# Shaping a nanobody against a RelE/ParE family toxin

We begin with a nanobody of 124 residues, sitting across the helices and a strand edge of its target, a type II toxin-antitoxin system RelE/ParE family toxin from Eubacteriales. All structures and binding outcomes here are computer predictions, not measurements.

The starting design: QVQLQESGGGLVQPGGSLRLSCAASGFNLIVVRDSWVRQAPGEGREWVSDIFNLAGLIFYADSVKGRFTIARDNVKNTLYLLMDSLKSDDTAVYYCARLVLNEDDDFYDLSEHWGQGTQVTVSS

The target: MRIKFKKTAVEDMRATERYIREQLNNPSAAAKLTRRVYDAIMLLEDNPFMGTELCSRYAVDTDIRFLVVAKQIVFYRVVGNEYVEVTRVLDGRQDYMALLF

Predicted complex (target, then binder):
Amino acid sequence: MRIKFKKTAVEDMRATERYIREQLNNPSAAAKLTRRVYDAIMLLEDNPFMGTELCSRYAVDTDIRFLVVAKQIVFYRVVGNEYVEVTRVLDGRQDYMALLF
Amino acid sequence: QVQLQESGGGLVQPGGSLRLSCAASGFNLIVVRDSWVRQAPGEGREWVSDIFNLAGLIFYADSVKGRFTIARDNVKNTLYLLMDSLKSDDTAVYYCARLVLNEDDDFYDLSEHWGQGTQVTVSS
Repeated sequence: MRIKFKKTAVEDMRATERYIREQLNNPSAAAKLTRRVYDAIMLLEDNPFMGTELCSRYAVDTDIRFLVVAKQIVFYRVVGNEYVEVTRVLDGRQDYMALLF
Repeated sequence: QVQLQESGGGLVQPGGSLRLSCAASGFNLIVVRDSWVRQAPGEGREWVSDIFNLAGLIFYADSVKGRFTIARDNVKNTLYLLMDSLKSDDTAVYYCARLVLNEDDDFYDLSEHWGQGTQVTVSS
């Protein structure tokens, strides 16, 4: 199944990488996290339903699924058995429910 | 379309050096990651080195640290692997791979592309 990113998801990943590299002065950690996130997302190509349904955790009417990668959460949808859409990649400690909706 | 072609492999003695090249093509793409991966006879693929192009960060497998150097020439759109102090267990087919995002209106399409490989043989 093909993988597509919303532009906001790419921006999320870039912002996190930049924050760790520049604000935390830790380019090694930034690179390792970025690599783990992309590696995990690549698994969705063959395993599109491996993520947890968001509606199984929260009382919301949505088809969003998520993967936890270190302290990041990858939010995605499976669209029409054609492709996986990665919508956001957010820090698990923030109010991500407010950002998704 | 992304196309990758490796070259520079060959037969060398232990302690020798080689420079592998990977010529890449394609326009209007965001390169996420360039990689070298190798496969020895009868074994699975082994990751060797990455460049993450969003941050320009480089990683090496422990088995090659200090001996191999990955580099990229953005003008020539060519990836390199400089291999020094070669050992017999470095014998493998070496592949380059490129992970790209291709912009399509509201989205980026993610895809990974591989070369055909180049043989490196280290023997006395």

Numbering runs sequentially along each chain, with no antibody scheme. The binder's CDR3 follows the strand edge, where Y108 and L110 form backbone hydrogen bonds with target F5 and I3. Nearby, binder E103 and D109 make salt bridges to target K7 and K4.

On the helical side, binder V32, F52, L57, F59 and L99 cover target A31, R35, Y38 and M42. Binder R33 pairs with target D39, and binder D50 with target R35. Each step changes the working design, meaning the best binder so far.

## 1. A55L

In CDR2, A55 only grazes target E17. As a result of A55L, predicted affinity is neither gained nor lost, so we keep the starting design. The leucine reaches target R21, and binder F52 meets target Y38, but extra contact brings no evident benefit.

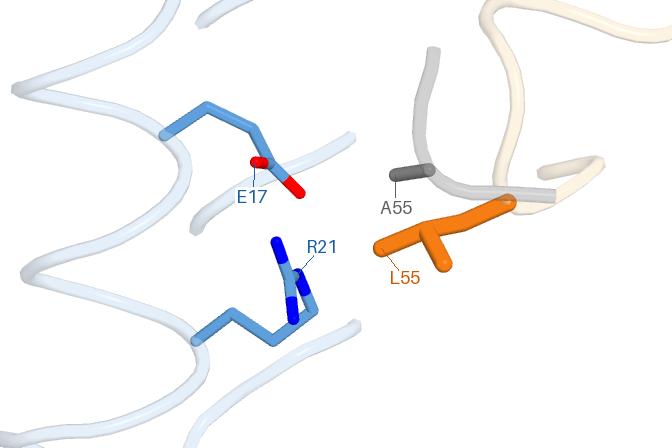
A55L beside target E17 and R21, with the old side chain gray, the new one orange and target residues blue. Dashes in these pictures mark polar contacts in a single prediction; the discussion ignores those that don't recur across predictions.

## 2. F52M and L54A

Binder F52 rests on target R35, while L54 has no steady partner. With F52M and L54A, the direction of predicted binding is upward, and both changes carry forward.

M52 lies against target T34 and R35, and A54 meets target E17. Flexible methionine may follow the helix better than a rigid ring, or alanine may allow a closer approach. We cannot separate their contributions.

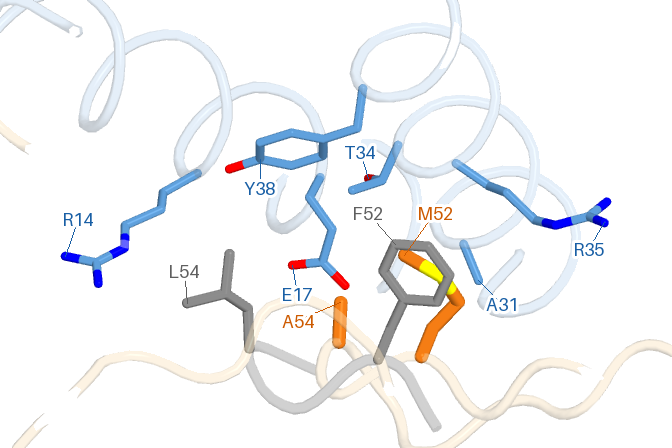
F52M and L54A with target R14, E17, A31, T34, R35 and Y38.

## 3. R33M, M52E, L99Y and Y108H

Binder R33 pairs with target D39, M52 touches target T34 and R35, and L99 covers target Y38 and M42. Binder Y108 bonds to the strand and leans on target K7 and V10.

Predicted binding after these changes is far weaker, and we discard them. No reliable pose emerges. Losing a salt bridge and disturbing several nonpolar contacts could explain the drop, but no single change can be blamed.

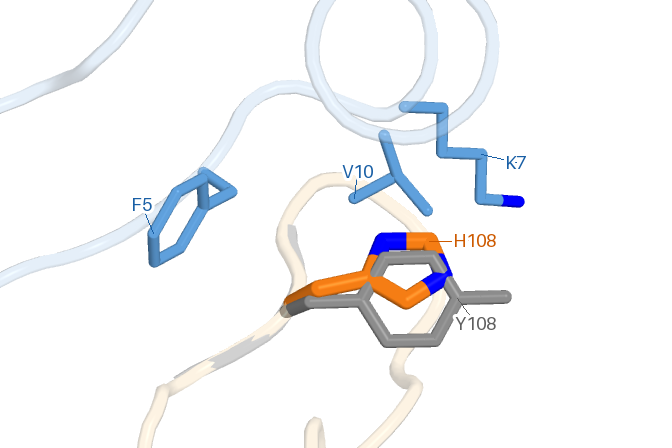
Y108H with target F5, K7 and V10.

## 4. F107T

In CDR3, the ring of F107 lies over target F5, K6 and E85. With F107T in place, the target is predicted to be engaged about as well as by the working design, which stays.

Threonine retains the F5 contact, while binder D104 gains a salt bridge to target K4 and binder D109 settles against that lysine. The ring seems dispensable, or these gains offset its loss.

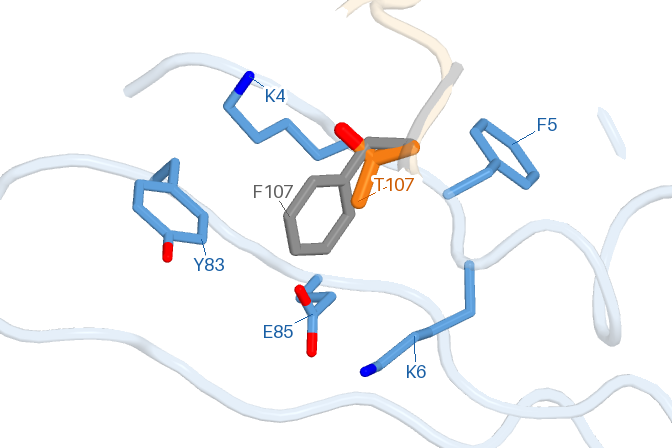
F107T with target K4, F5, K6, Y83 and E85.

## 5. E112L

Binder E112, also in CDR3, sits against target M42. As a result of E112L, predicted affinity is gained, and we keep the leucine.

It only brushes M42, so closer contact is not the explanation. Perhaps it helps to remove a charge from beside a nonpolar patch, since shielding a carboxylate from water is costly.

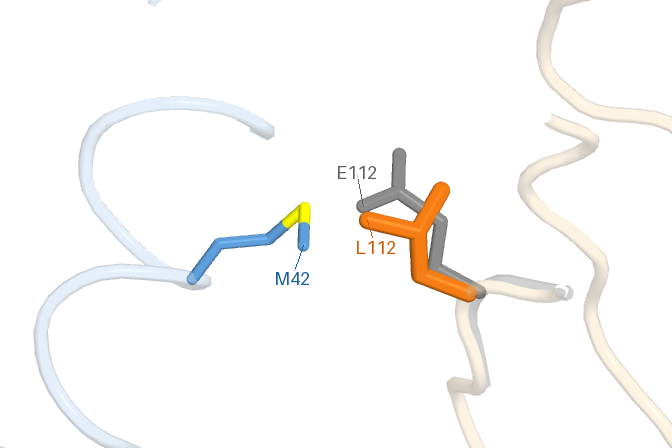
E112L beside target M42.

## 6. L57R, L101V, E103I and D106E

Binder L57 touches target S28 and A31, and L101 touches target F5 and V10. Binder E103 pairs with target K7, while D106 skims target F5, K6 and K7. Taking the changes together, predicted binding moves sharply downward, and none is kept.

R57 adds a hydrogen bond to target S28, but V101 trades target V10 for Y38, I103 loses the salt bridge, and E106 just grazes target K7. The CDR3 losses are plausible causes, though none is tested alone.

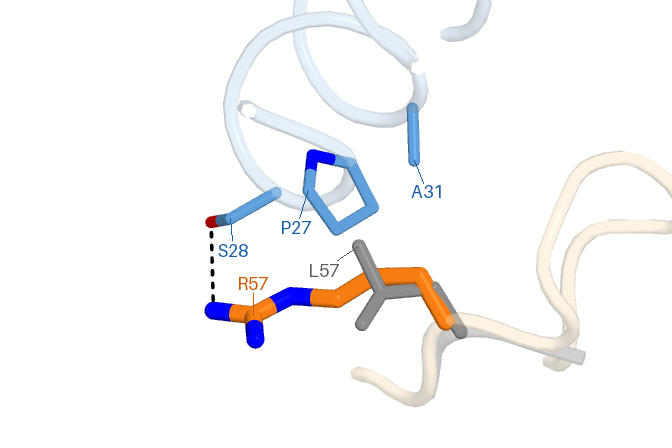
L57R with target P27, S28 and A31.

## 7. D106Y and Y108Q

Binder D106 lightly touches target F5 through K7, while Y108 bonds to target F5 and lies against K7 and V10. Modelled binding after D106Y and Y108Q is far weaker, so the working design stands.

There is no dependable pose to inspect. As in step 3, the tyrosine at 108 is gone, which suggests that its ring matters, although other changes accompany it both times.

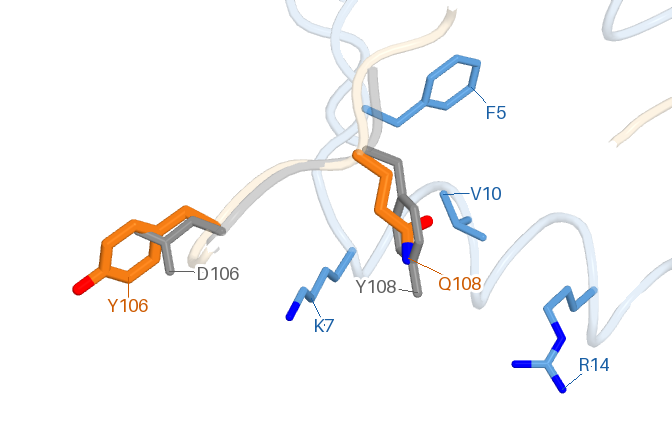
Y108Q and D106Y with target F5, K7, V10 and R14.

## 8. D105G

Binder D105 makes a backbone hydrogen bond to target K7. With D105G in place, predicted engagement matches the working design, and we retain aspartate.

Glycine keeps the bond, which evidently needs no side chain here. Binder L99 also meets target Y38, and binder D104 pairs with target K4, without a net gain.

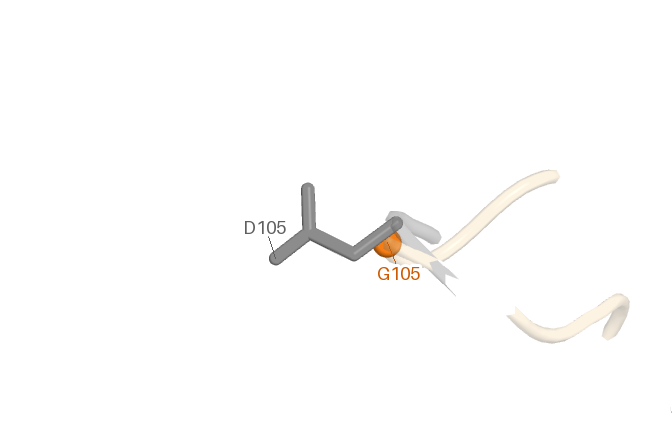
D105G, with no target residue close enough to be drawn.

## 9. A55S

Back in CDR2, A55 now has no steady target contact. As a result of A55S, computed affinity rises, and serine joins the working design.

S55 brushes target A31, and binder L99 gains contact with target Y38. A small polar group may settle the loop in a way leucine did not in step 1, but the contacts offer little explanation.

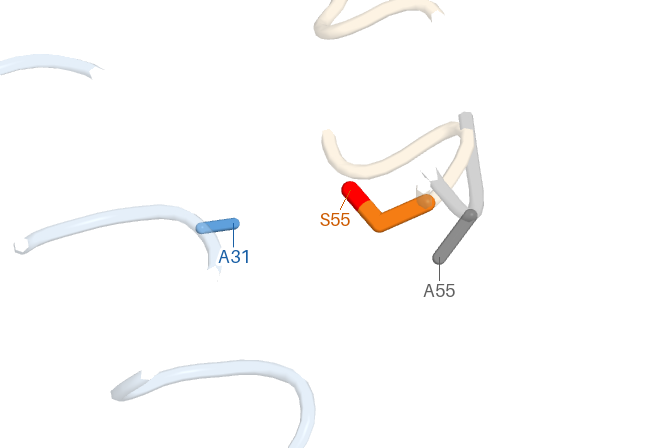
A55S beside target A31.

## 10. V32F

In CDR1, V32 nestles against target Y38. For V32F, the predicted direction of binding is steeply downward, so valine stays.

Phenylalanine still touches Y38, so no lost partner accounts for this. More likely, a space that suits valine accommodates a large ring poorly.

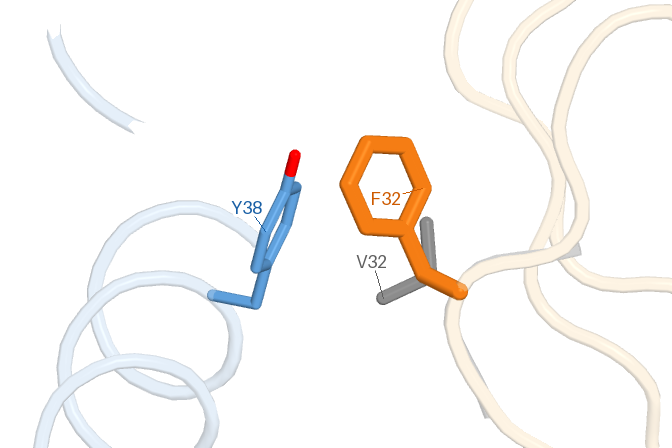
V32F beside target Y38.

## 11. F107R

Binder F107 currently covers target K4, F5, K6 and E85. Predicted binding after F107R is about the same, and the change is set aside.

Arginine touches target K6 and forms a salt bridge with E85. Binder D104 pairs with target K4, but binder D105 loses its bond to target K7. These exchanges may simply cancel.

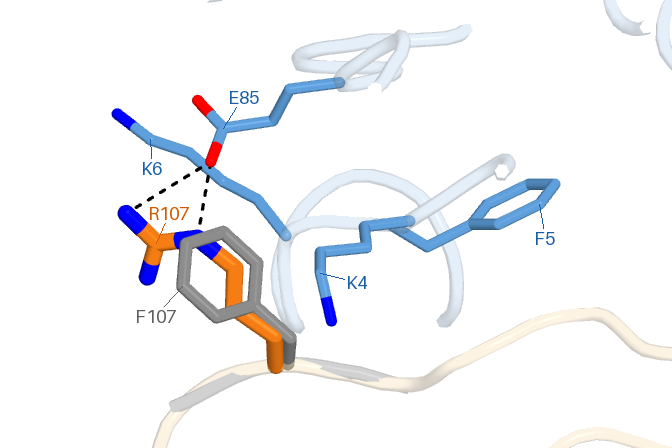
F107R with target K4, F5, K6 and E85.

## 12. L57V

In CDR2, L57 lies against target P27, S28 and A31. With L57V in place, the target is predicted to be engaged better than by the working design, and we adopt it.

Valine keeps P27 and A31, while binder M52 gains target A31 and binder L101 gains target Y38. The shorter side chain may let the binder seat more snugly.

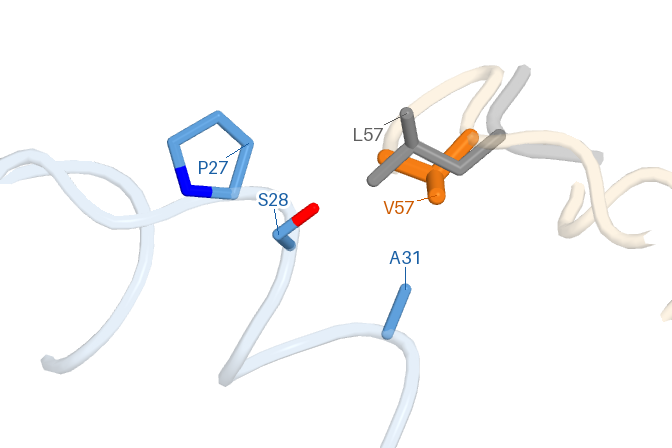
L57V with target P27, S28 and A31.

## 13. N28T, L29G, F107T and S111I

Binder N28 and L29 in CDR1, and S111 in CDR3, have no steady partners, while F107 covers target K4, F5, K6 and E85. As a result of these changes, predicted affinity is gained, and all four carry forward.

T28, G29 and I111 still make no steady contact, T107 only skims the target, and binder D105 loses its bond to target K7. The contacts do not explain the gain. Since F107T alone was neutral earlier, the others may contribute through loop shape.

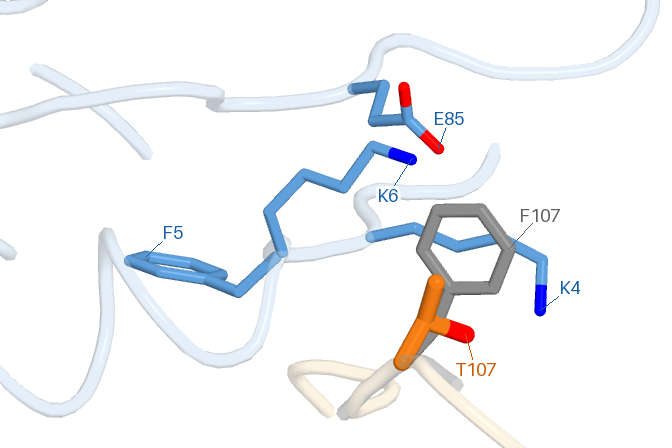
F107T with target K4, F5, K6 and E85.

## 14. D109E

Binder D109 forms a salt bridge with target K4. For D109E, predicted binding moves in neither direction, and aspartate stays.

The longer glutamate rests against target R2, and both it and binder D104 give up their bridges to target K4. Those pairings seem to add little, or to be replaceable.

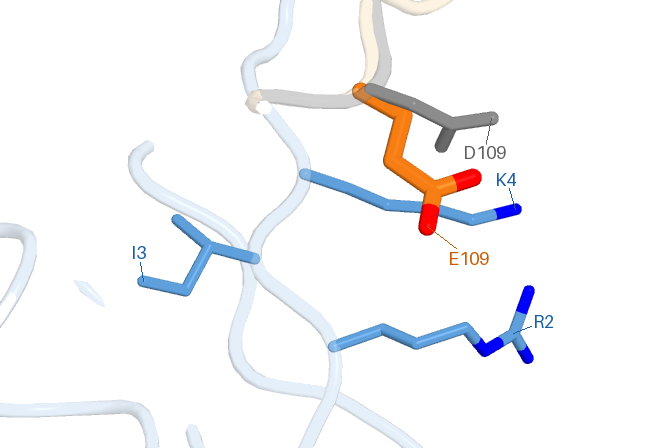
D109E with target R2, I3 and K4.

## 15. D50R

In CDR2, D50 pairs with target R35. Predicted binding after D50R is weaker, so we keep the acid.

Arginine finds target D39 but puts a positive charge beside target R35. Binder R33 no longer sits close to R35, framework W47 loses its contact with that residue, and binder L101 leaves target Y38. Turning attraction into repulsion probably outweighs the new salt bridge.

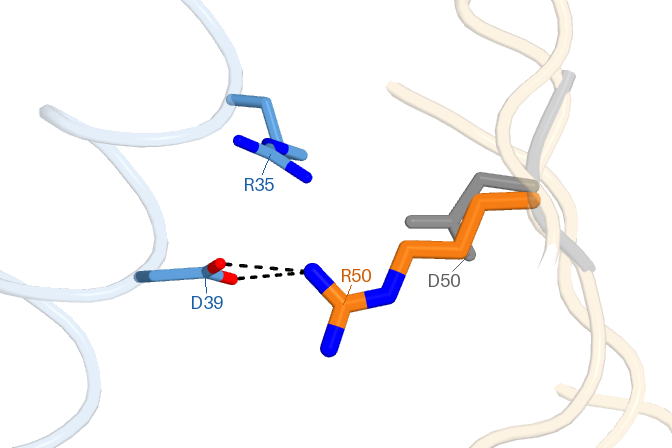
D50R with target R35 and D39.

## 16. T107I

Binder T107 lightly touches target K4, F5 and E85. With T107I in place, modelled engagement is about equal to that of the working design, so threonine remains.

Isoleucine leans on target K4, while binder D104 loses its bridge to it. Position 107 appears tolerant of very different chemistries.

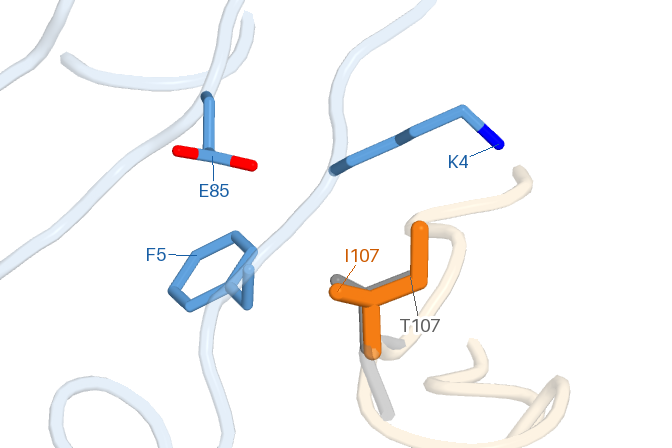
T107I with target K4, F5 and E85.

## 17. V32L, M52W, F59Q and L110Y

Binder V32 touches target Y38, while M52 and F59 share the helix around target A31 and R35. Binder L110 bonds to target I3 and tucks among I3, F5 and Y38. As a result of these changes, much predicted affinity is lost, and none is kept.

The pose is too uncertain to read. Three side chains grow at once, so crowding is plausible, but losing the ring at 59 could also matter.

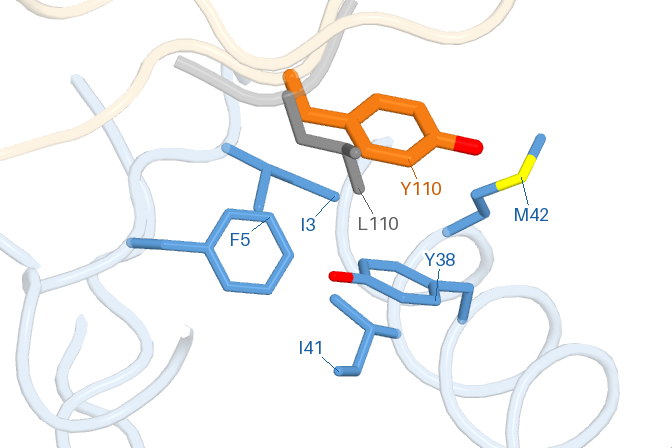
L110Y with target I3, F5, Y38, I41 and M42.

## 18. F59Y and L110G

Binder F59 covers target A31, K32 and R35, and L110 sits among target I3, F5 and Y38. With F59Y and L110G, predicted binding heads sharply downward, and the working design stands.

Y59 retains only target R35. G110 keeps its backbone bond but has no side chain to fill the space. Binder W47, L101 and L112 also lose contacts, though T107 gains target F5 and K6. An emptied hydrophobic patch is a likely cause, but F59Y may share the responsibility.

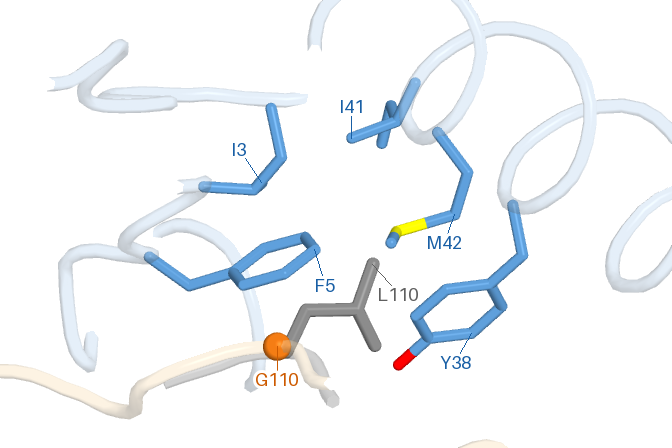
L110G with target I3, F5, Y38, I41 and M42.

## The resulting design and what the target wants

The best design comes from step 13 and carries N28T, L29G, F52M, L54A, A55S, L57V, F107T, S111I and E112L. It is predicted to bind far better than the start, with a confidently modelled interface.

Its sequence: QVQLQESGGGLVQPGGSLRLSCAASGFTGIVVRDSWVRQAPGEGREWVSDIMNASGVIFYADSVKGRFTIARDNVKNTLYLLMDSLKSDDTAVYYCARLVLNEDDDTYDLILHWGQGTQVTVSS

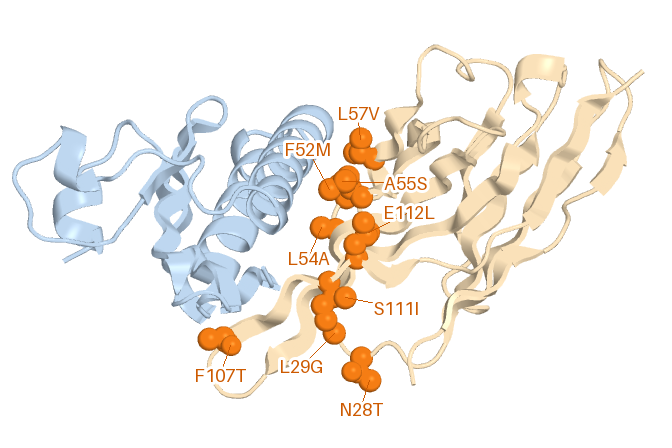
The whole final complex, with the target pale blue, the binder pale orange and side chains that differ from the start as orange spheres.

So what do the predictions favor? Along the strand, they favor backbone pairing with target I3 and F5, supported by a tyrosine at binder 108 and a leucine at 110, though the evidence for both comes from combined changes. Binder leucines 99, 101 and 112 extend the nonpolar cover over target F5, V10, Y38 and M42.

On the helices, they favor modest size: valine at binder 32 and 57, flexible methionine at 52 and small residues at 54 and 55, alongside the retained F59. Binder 50 is best left acidic to meet target R35. The best design also keeps binder R33 with target D39 and binder E103 with target K7, while binder positions 105, 107 and 109 tolerate the substitutions tried.

The predictions argue against a bulky ring at binder 32, a positive charge at 50 and an acid at 112. More tentatively, they argue against removing the tyrosine at 108, or making 110 much larger or smaller.